# Nanobody substitutions against a DUF6876 domain-containing protein from Pseudomonadota

Target sequence: MDSSQLKHNMAQFTGTENYYRHVLSRMKYTDGVQFFAENAGGGAYWFLDIVGTELIEIQQSQPFISIKLRAQDNKADISATDGNDSPLYKRHIEFTDCPDGVWEFYLIDGIMLLTREY

Starting nanobody, numbered sequentially along the chain: QVQLQESGGGLVMTGGSLRLSCAVSGRSVSDYDIAWFRQAPGKEREFVSGMLGRVGRTYSADSVKDRFTISRDKTKNTVYLQMNSLKPEDTAVYYCAAARFVLRAAMNREEKYDYWGQGTQVTVSS

Predicted starting complex, target first:
């Protein structure tokens, strides 16, 4: 699924019927996040693994985290803020097949979701 | 613990306006998703309008979205419901409710809210 198709399909998620439990952590995620994980390149569960193991630990002092995955030219940068543009986290991803674009998420009380689902 | 106290109810003529207040104590209003519900005699409690505290986004039921506006004053830690063009059908007890987090798809579901005020009566006369 290319970047434009992925963005279009993700925009249709404005809520969730199900919560899924991340395999490696206590994090839960929504239908929209599952769709991203299944359809971004060959799959983006590696990204959920990073959020669920590294950002979830920040959640204890930051109940609301805004997350951006900036993918370009088979590389990506992950950044997270407290919702007021105060930086909490940065990580570079040297190799990914995630489609080019800026992919945006929230992590709220241990639940990862698309921004439009909130 | 979060505590909610509604005020501003009363009797108003059809076509009039009223502003309800929900004073939040114990915690910041910005850390909670706040909604107004109402219950008319003999009817189920229904969602009126809500505000997502962390992002400030608001939602209203279709029946009131052109007449009611939810807002807040962070310095007073208070959420408001401005009700304009009131109709007899708006007669109800209005409740303020809060949760730490409510997804958009569930914002109209009263069971998702953990804290409730005692309610304030609004009566719209013909």
């Amino acid at each position: 699924m290319d970047s434009s198709q992925l963005k279009h399909n993700m925009a249709q998620f404005t809520g969730t019927e199900n919560y899924y439990r991340h395999v490696l952590s206590r994090m839960k995620y929504t239908d929209g996040v599952q769709f991203f994980a299944e359809n971004a390149g060959g799959g983006a569960y590696w990204f959920l693994d990073i959020v669920g193991t590294e950002l979830i630990e920040i959640q204890q002092s930051q109940p609301f985290i805004s997350i951006k995955l900036r993918a370009q030219d088979n590389k990506a940068d992950i950044s997270a803020t407290d919702g007021n543009d105060s930086p909490l986290y940065k990580r570079h991803i040297e190799f990914t097949d995630c489609p080019d674009g800026v992919w945006e998420f929230y992590l709220i009380d241990g639940i990862m979701l698309l921004t439009r689902e909130y | 613990q979060v505590q909610l106290q509604e005020s501003g109810g009363g009797l108003v003529m059809t076509g009039g306006s009223l502003r309800l207040s929900c004073a939040v104590s114990g915690r910041s209003v910005s850390d909670y998703d706040i909604a107004w519900f109402r219950q008319a005699p003999g009817k189920e409690r229904e969602f009126v309008s809500g505000m997502l505290g962390r992002v400030g986004r608001t939602y209203s039921a279709d029946s009131v979205k052109d007449r009611f506006t939810i807002s807040r004053d962070k310095t007073k830690n208070t959420v408001y419901l401005q009700m304009n063009s009131l109709k007899p059908e708006d007669t109800a007890v209005y409740y303020c409710a809060a949760a730490r987090f409510v997804l958009r798809a569930a914002m109209n579901r009263e069971e998702k809210y953990d804290y409730w005020g005692q309610g304030t009566q609004v009566t719209v006369s013909s």

All structures and changes in binding described here were predicted, not measured.

## The CDR2 and CDR3 loops

In the nanobody's CDR2, p.Arg54Phe left a plainly stronger predicted binder. Arginine had packed against target Phe64, whereas phenylalanine also reached Pro63, Ile108 and Tyr118. The ring probably suited this largely nonpolar surface better than a charged side chain, although binder Arg100 lost its salt bridge to target Asp109. This mutant became the working design.

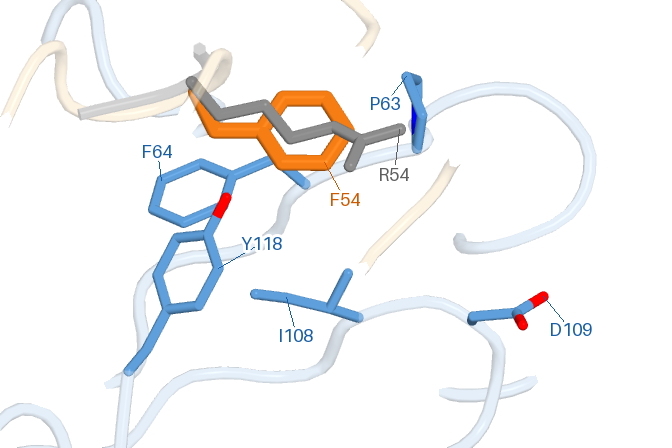
p.Arg54Phe with target Pro63, Phe64, Ile108, Asp109 and Tyr118, showing the old side chain in gray, the new one in orange and target residues in blue. Dashes in these pictures mark polar contacts in a single prediction; only those that persist from model to model count as bonds in the text.

Predicted binding after p.Val102Ile, in CDR3, was about the same. Both side chains only grazed target Tyr118, so the added carbon apparently had little to engage. Valine was retained.

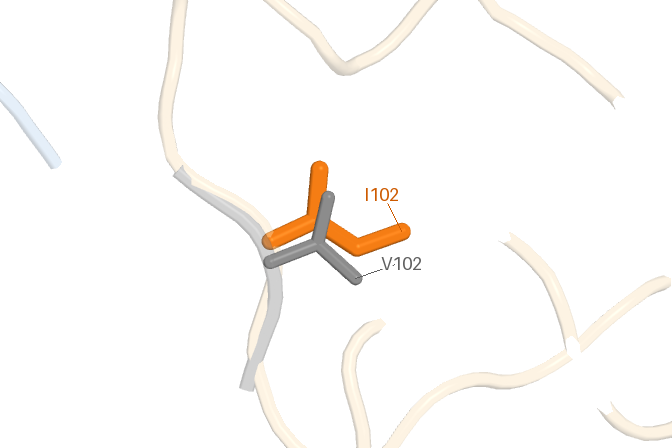
p.Val102Ile, with no target residue close enough to be drawn.

The computed outcome of p.Phe101Tyr, also in CDR3, was a large loss of binding. Phenylalanine had rested against target Ile108, Ile111, Leu113 and Tyr118, but the mutant could not be placed reliably. This hydrophobic patch may have offered neither room nor a partner for the hydroxyl. Phenylalanine stayed.

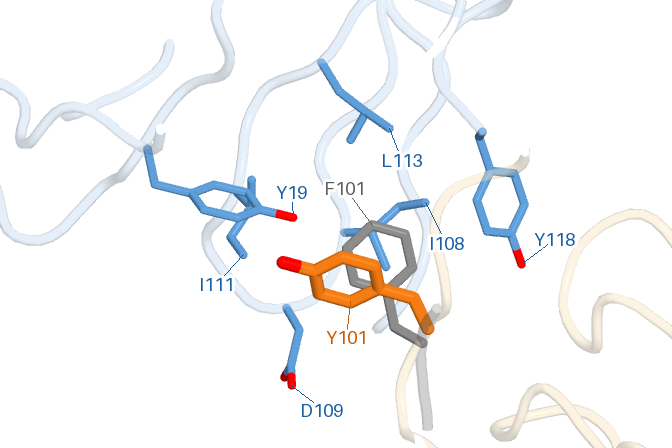
p.Phe101Tyr with target Tyr19, Ile108, Asp109, Ile111, Leu113 and Tyr118.

In CDR2, p.Val55Trp made the nanobody a much weaker predicted binder. Valine had fitted against the rings of target Phe64, Tyr106 and Tyr118. The mutant, whose indole was plausibly too bulky for that space, gave no dependable arrangement and was discarded.

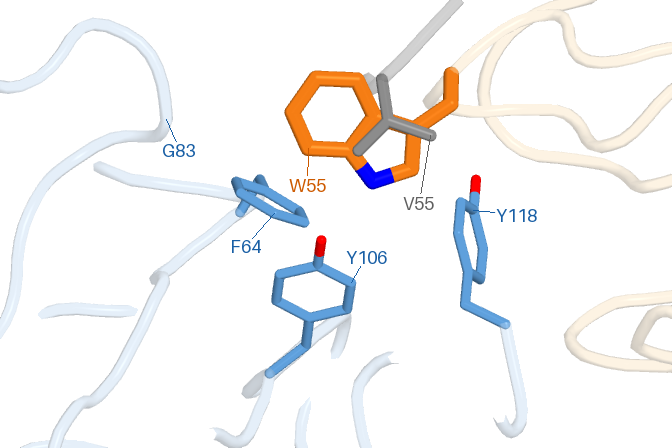
p.Val55Trp with target Phe64, Gly83, Tyr106 and Tyr118.

Modelled binding after p.Arg57Leu, in CDR2, was weaker. Arginine had hydrogen-bonded to the backbone of target Tyr118, which a leucine side chain cannot do, and leucine made no lasting contact. The backbone hydrogen bond between binder Arg104 and target Glu117 also disappeared. Arginine was kept.

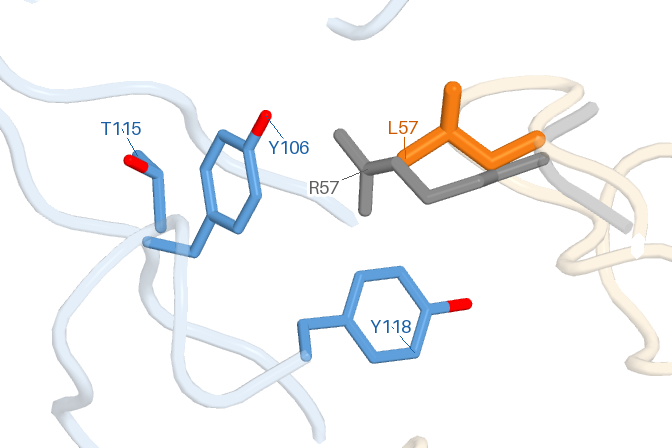
p.Arg57Leu with target Tyr106, Thr115 and Tyr118.

The predicted outcome of p.Phe101Leu was a large loss of binding. No trustworthy model of the complex emerged to compare with the phenylalanine's contacts on target Ile108, Ile111, Leu113 and Tyr118. Leucine preserved hydrophobicity, so shape and size probably mattered too. The working design was unchanged.

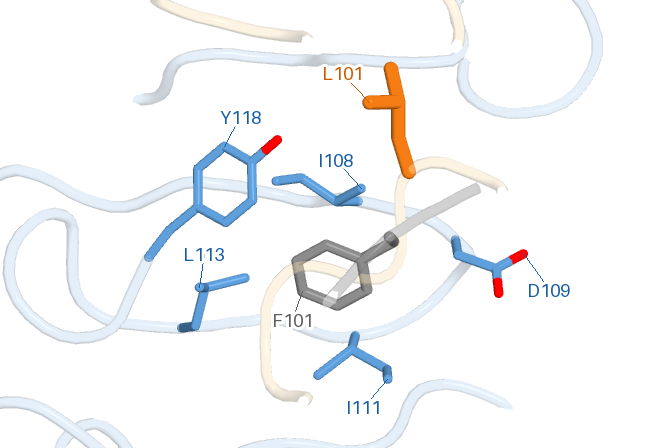
p.Phe101Leu laid onto the earlier design's pose, with target Ile108, Asp109, Ile111, Leu113 and Tyr118.

## Around target Tyr118 and the adjoining strands

In CDR1, p.Asp33Glu left a weaker predicted binder. Like aspartate, glutamate hydrogen-bonded to target Tyr118 and packed against it, but binder Arg104 lost its backbone hydrogen bond to target Glu117. The longer side chain may have shifted this end of the target slightly. Aspartate was retained.

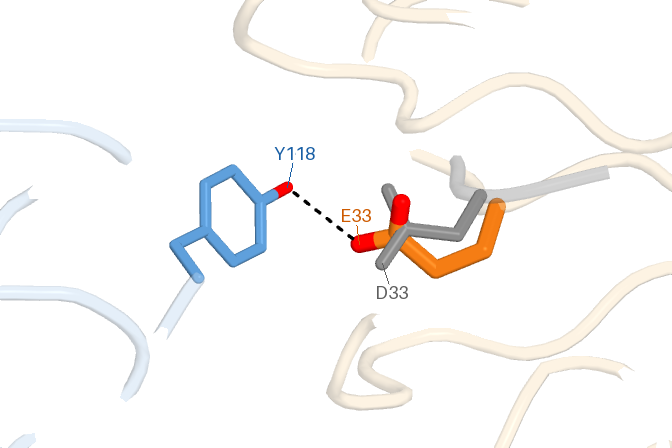
p.Asp33Glu with target Tyr118.

Computed binding after p.Phe101Val was far weaker. Without the ring that had spanned target Ile108, Ile111, Leu113 and Tyr118, the nanobody had no convincing placement, and the mutant was dropped. Together with tyrosine and leucine, valine suggested that this site needed a flat, wholly nonpolar ring.

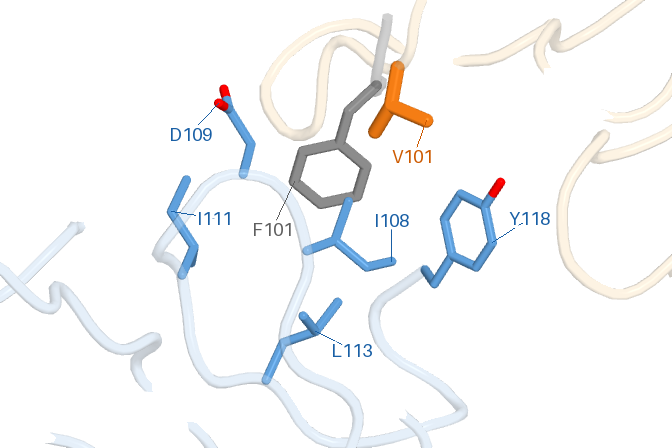
p.Phe101Val with target Ile108, Asp109, Ile111, Leu113 and Tyr118.

The modelled outcome of p.Leu52Glu, in CDR2, was a large loss of binding. Leucine had lain against target Tyr118, whereas the mutant's position on the target was uncertain. Burying a carboxylate beside that ring was probably costly. The substitution was not kept.

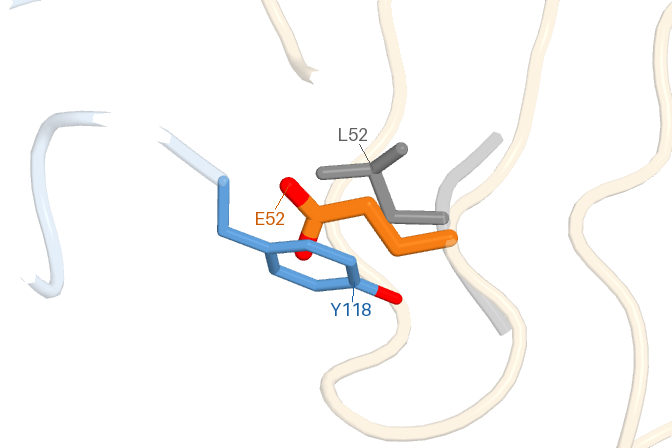
p.Leu52Glu with target Tyr118.

At the same position, p.Leu52Ala yielded a stronger predicted binder. Alanine still packed against target Tyr118, which gained hydrogen bonds from the backbone of binder Gly53 and Phe54. Binder Tyr59 also formed a hydrogen bond to the Tyr118 backbone. The smaller side chain apparently let this target residue settle closer to CDR2. The mutant became the working design.

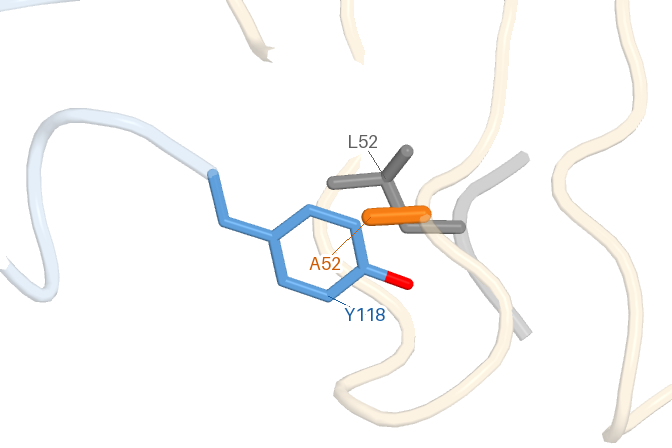
p.Leu52Ala with target Tyr118.

Predicted binding after p.Val55Thr was essentially unchanged. Threonine has nearly the shape of valine and maintained its packing on target Phe64, Tyr106 and Tyr118. Given the tryptophan result, size seemed to matter more here than a little polarity. Valine remained.

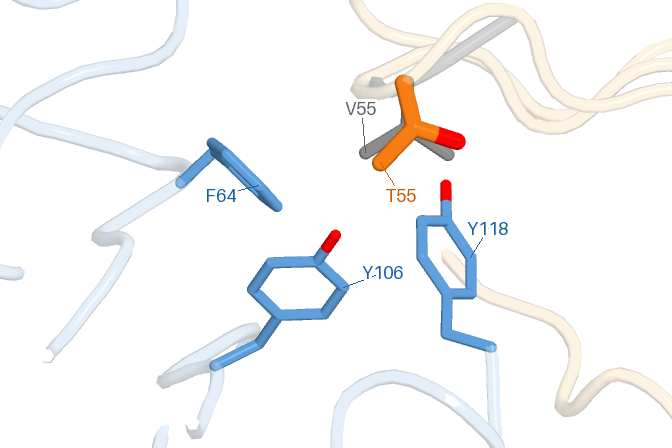
p.Val55Thr with target Phe64, Tyr106 and Tyr118.

The computed outcome of p.Ala52Arg was a large loss of binding. Arginine still packed on target Tyr118, but the surrounding contacts rearranged. Binder Asp33 lost its packing on target Tyr118, and binder Phe101 its packing on target Leu113. Binder Leu103 moved from target Glu117 to Leu113 and Tyr118, while binder Arg104 reached target Tyr19. The long, charged side chain probably crowded the site, and alanine was kept.

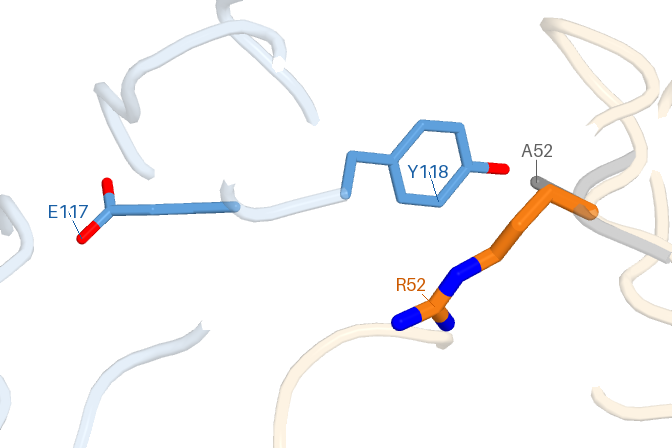
p.Ala52Arg with target Glu117 and Tyr118.

With p.Ala52Gly, the nanobody was a weaker predicted binder. Glycine scarcely reached target Tyr118, against which alanine had packed, and may also have loosened the loop. Among the residues tried here, a methyl group seemed to give the best balance of contact and clearance. Alanine stayed.

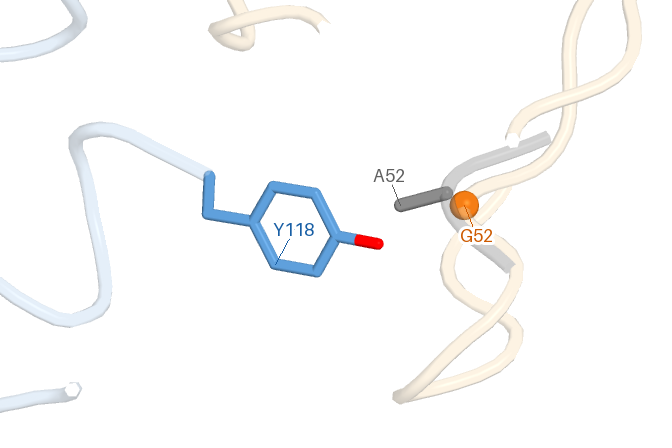
p.Ala52Gly with target Tyr118.

Modelled binding after p.Asp33Val was much weaker. Valine packed on target Tyr118 but could not replace the aspartate's hydrogen bond. Binder Phe54 lost both its packing and its backbone hydrogen bond to Tyr118, and binder Arg104 left target Thr14, although binder Phe101 gained contact with target Tyr19. Read alongside glutamate, this suggested that a short hydrogen-bond acceptor held the tyrosine in position. Aspartate was retained.

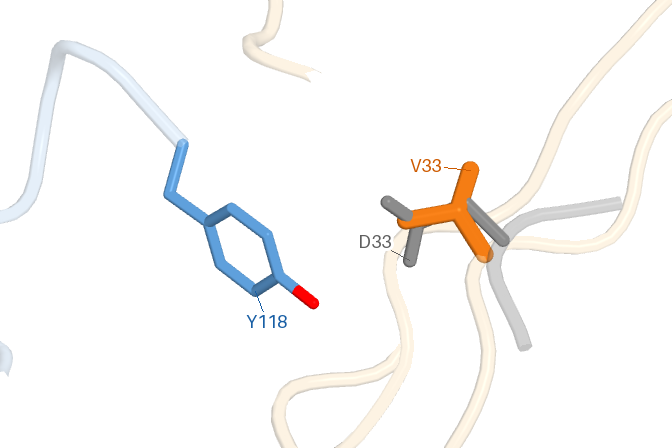
p.Asp33Val with target Tyr118.

## The nonpolar patch and the CDR3 periphery

The predicted outcome of the reversion p.Phe54Arg was a loss of binding. Arginine kept the packing on target Phe64 and Tyr118 and the backbone hydrogen bond to Tyr118, but gave up Pro63 and Ile108. Binder Gly53 also lost its hydrogen bond to Tyr118. The salt bridge from binder Arg100 to target Asp109 returned, yet apparently did not compensate. Phenylalanine remained.

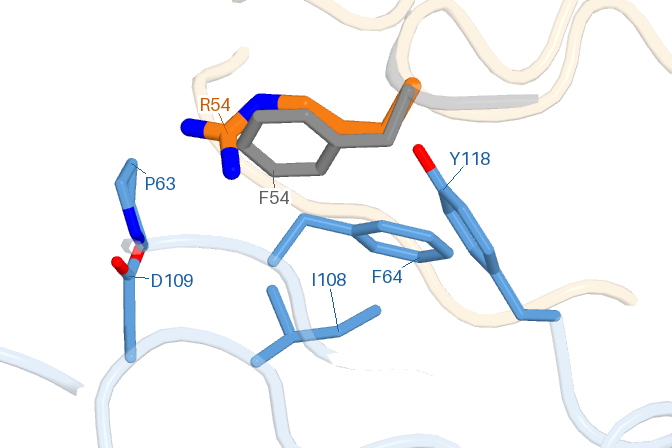
p.Phe54Arg with target Pro63, Phe64, Ile108, Asp109 and Tyr118.

In CDR3, p.Glu110Pro left a stronger predicted binder. Neither residue made sustained contact with the target, although binder Tyr59 gained packing on target Tyr118. Proline may have stiffened the loop, but the local contacts did not explain the gain. This mutant became the working design.

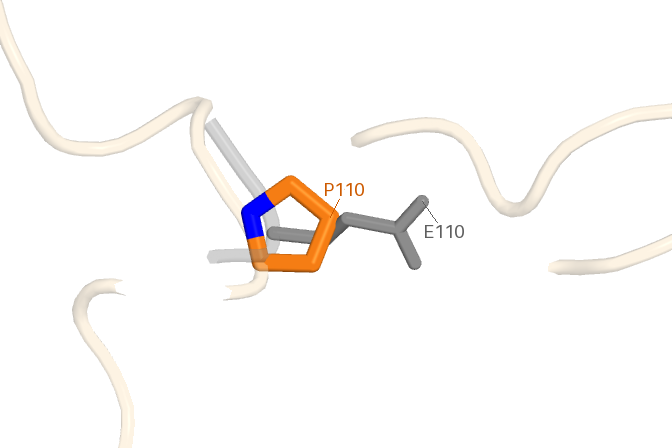
p.Glu110Pro, with no target residue close enough to be drawn.

## The interface as a whole

The best design combined p.Leu52Ala, p.Arg54Phe and p.Glu110Pro. It was predicted to bind far better than the starting nanobody, with moderate confidence in the modelled interface.

Final sequence: QVQLQESGGGLVMTGGSLRLSCAVSGRSVSDYDIAWFRQAPGKEREFVSGMAGFVGRTYSADSVKDRFTISRDKTKNTVYLQMNSLKPEDTAVYYCAAARFVLRAAMNRPEKYDYWGQGTQVTVSS

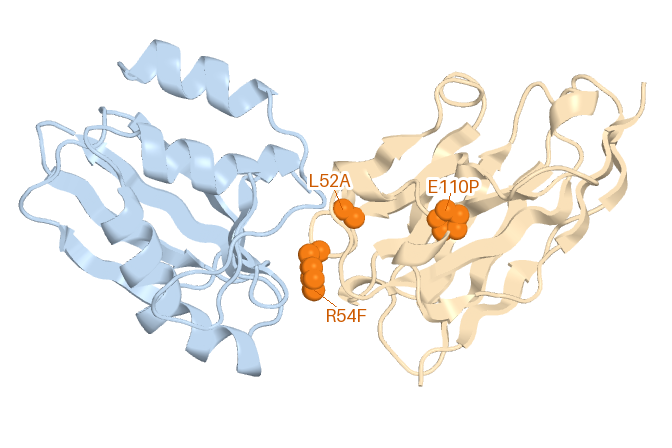
The whole final complex, with the target in pale blue, the binder in pale orange and side chains differing from the start as orange spheres.

The predictions favored a binder built around Tyr118, the last residue of the target sequence. Binder Asp33 supplied a short hydrogen-bond acceptor, and Ala52 a small packing surface that seemed to leave room for backbone hydrogen bonds from Gly53 and Phe54. Binder Arg57 and Tyr59 provided polar groups for the tyrosine's backbone.

On the adjoining hydrophobic surface, the predictions favored phenylalanine at binder position 54, against target Pro63, Phe64 and Ile108, and at position 101, against target Ile108, Ile111 and Leu113. Binder position 55 suited a compact branched residue, valine or threonine. Proline was favored at binder position 110, away from the contact surface. Binder Leu103, Arg104, Ala105 and Arg109 extended the interface, the last through a salt bridge to target Glu17, but were never substituted.

The predictions disfavored long charged residues or glycine at binder position 52, bulk at 55, a longer or nonpolar side chain at 33, leucine at 57, and every replacement tried for Phe101. They also favored broad nonpolar packing at position 54 over retaining the salt bridge to target Asp109.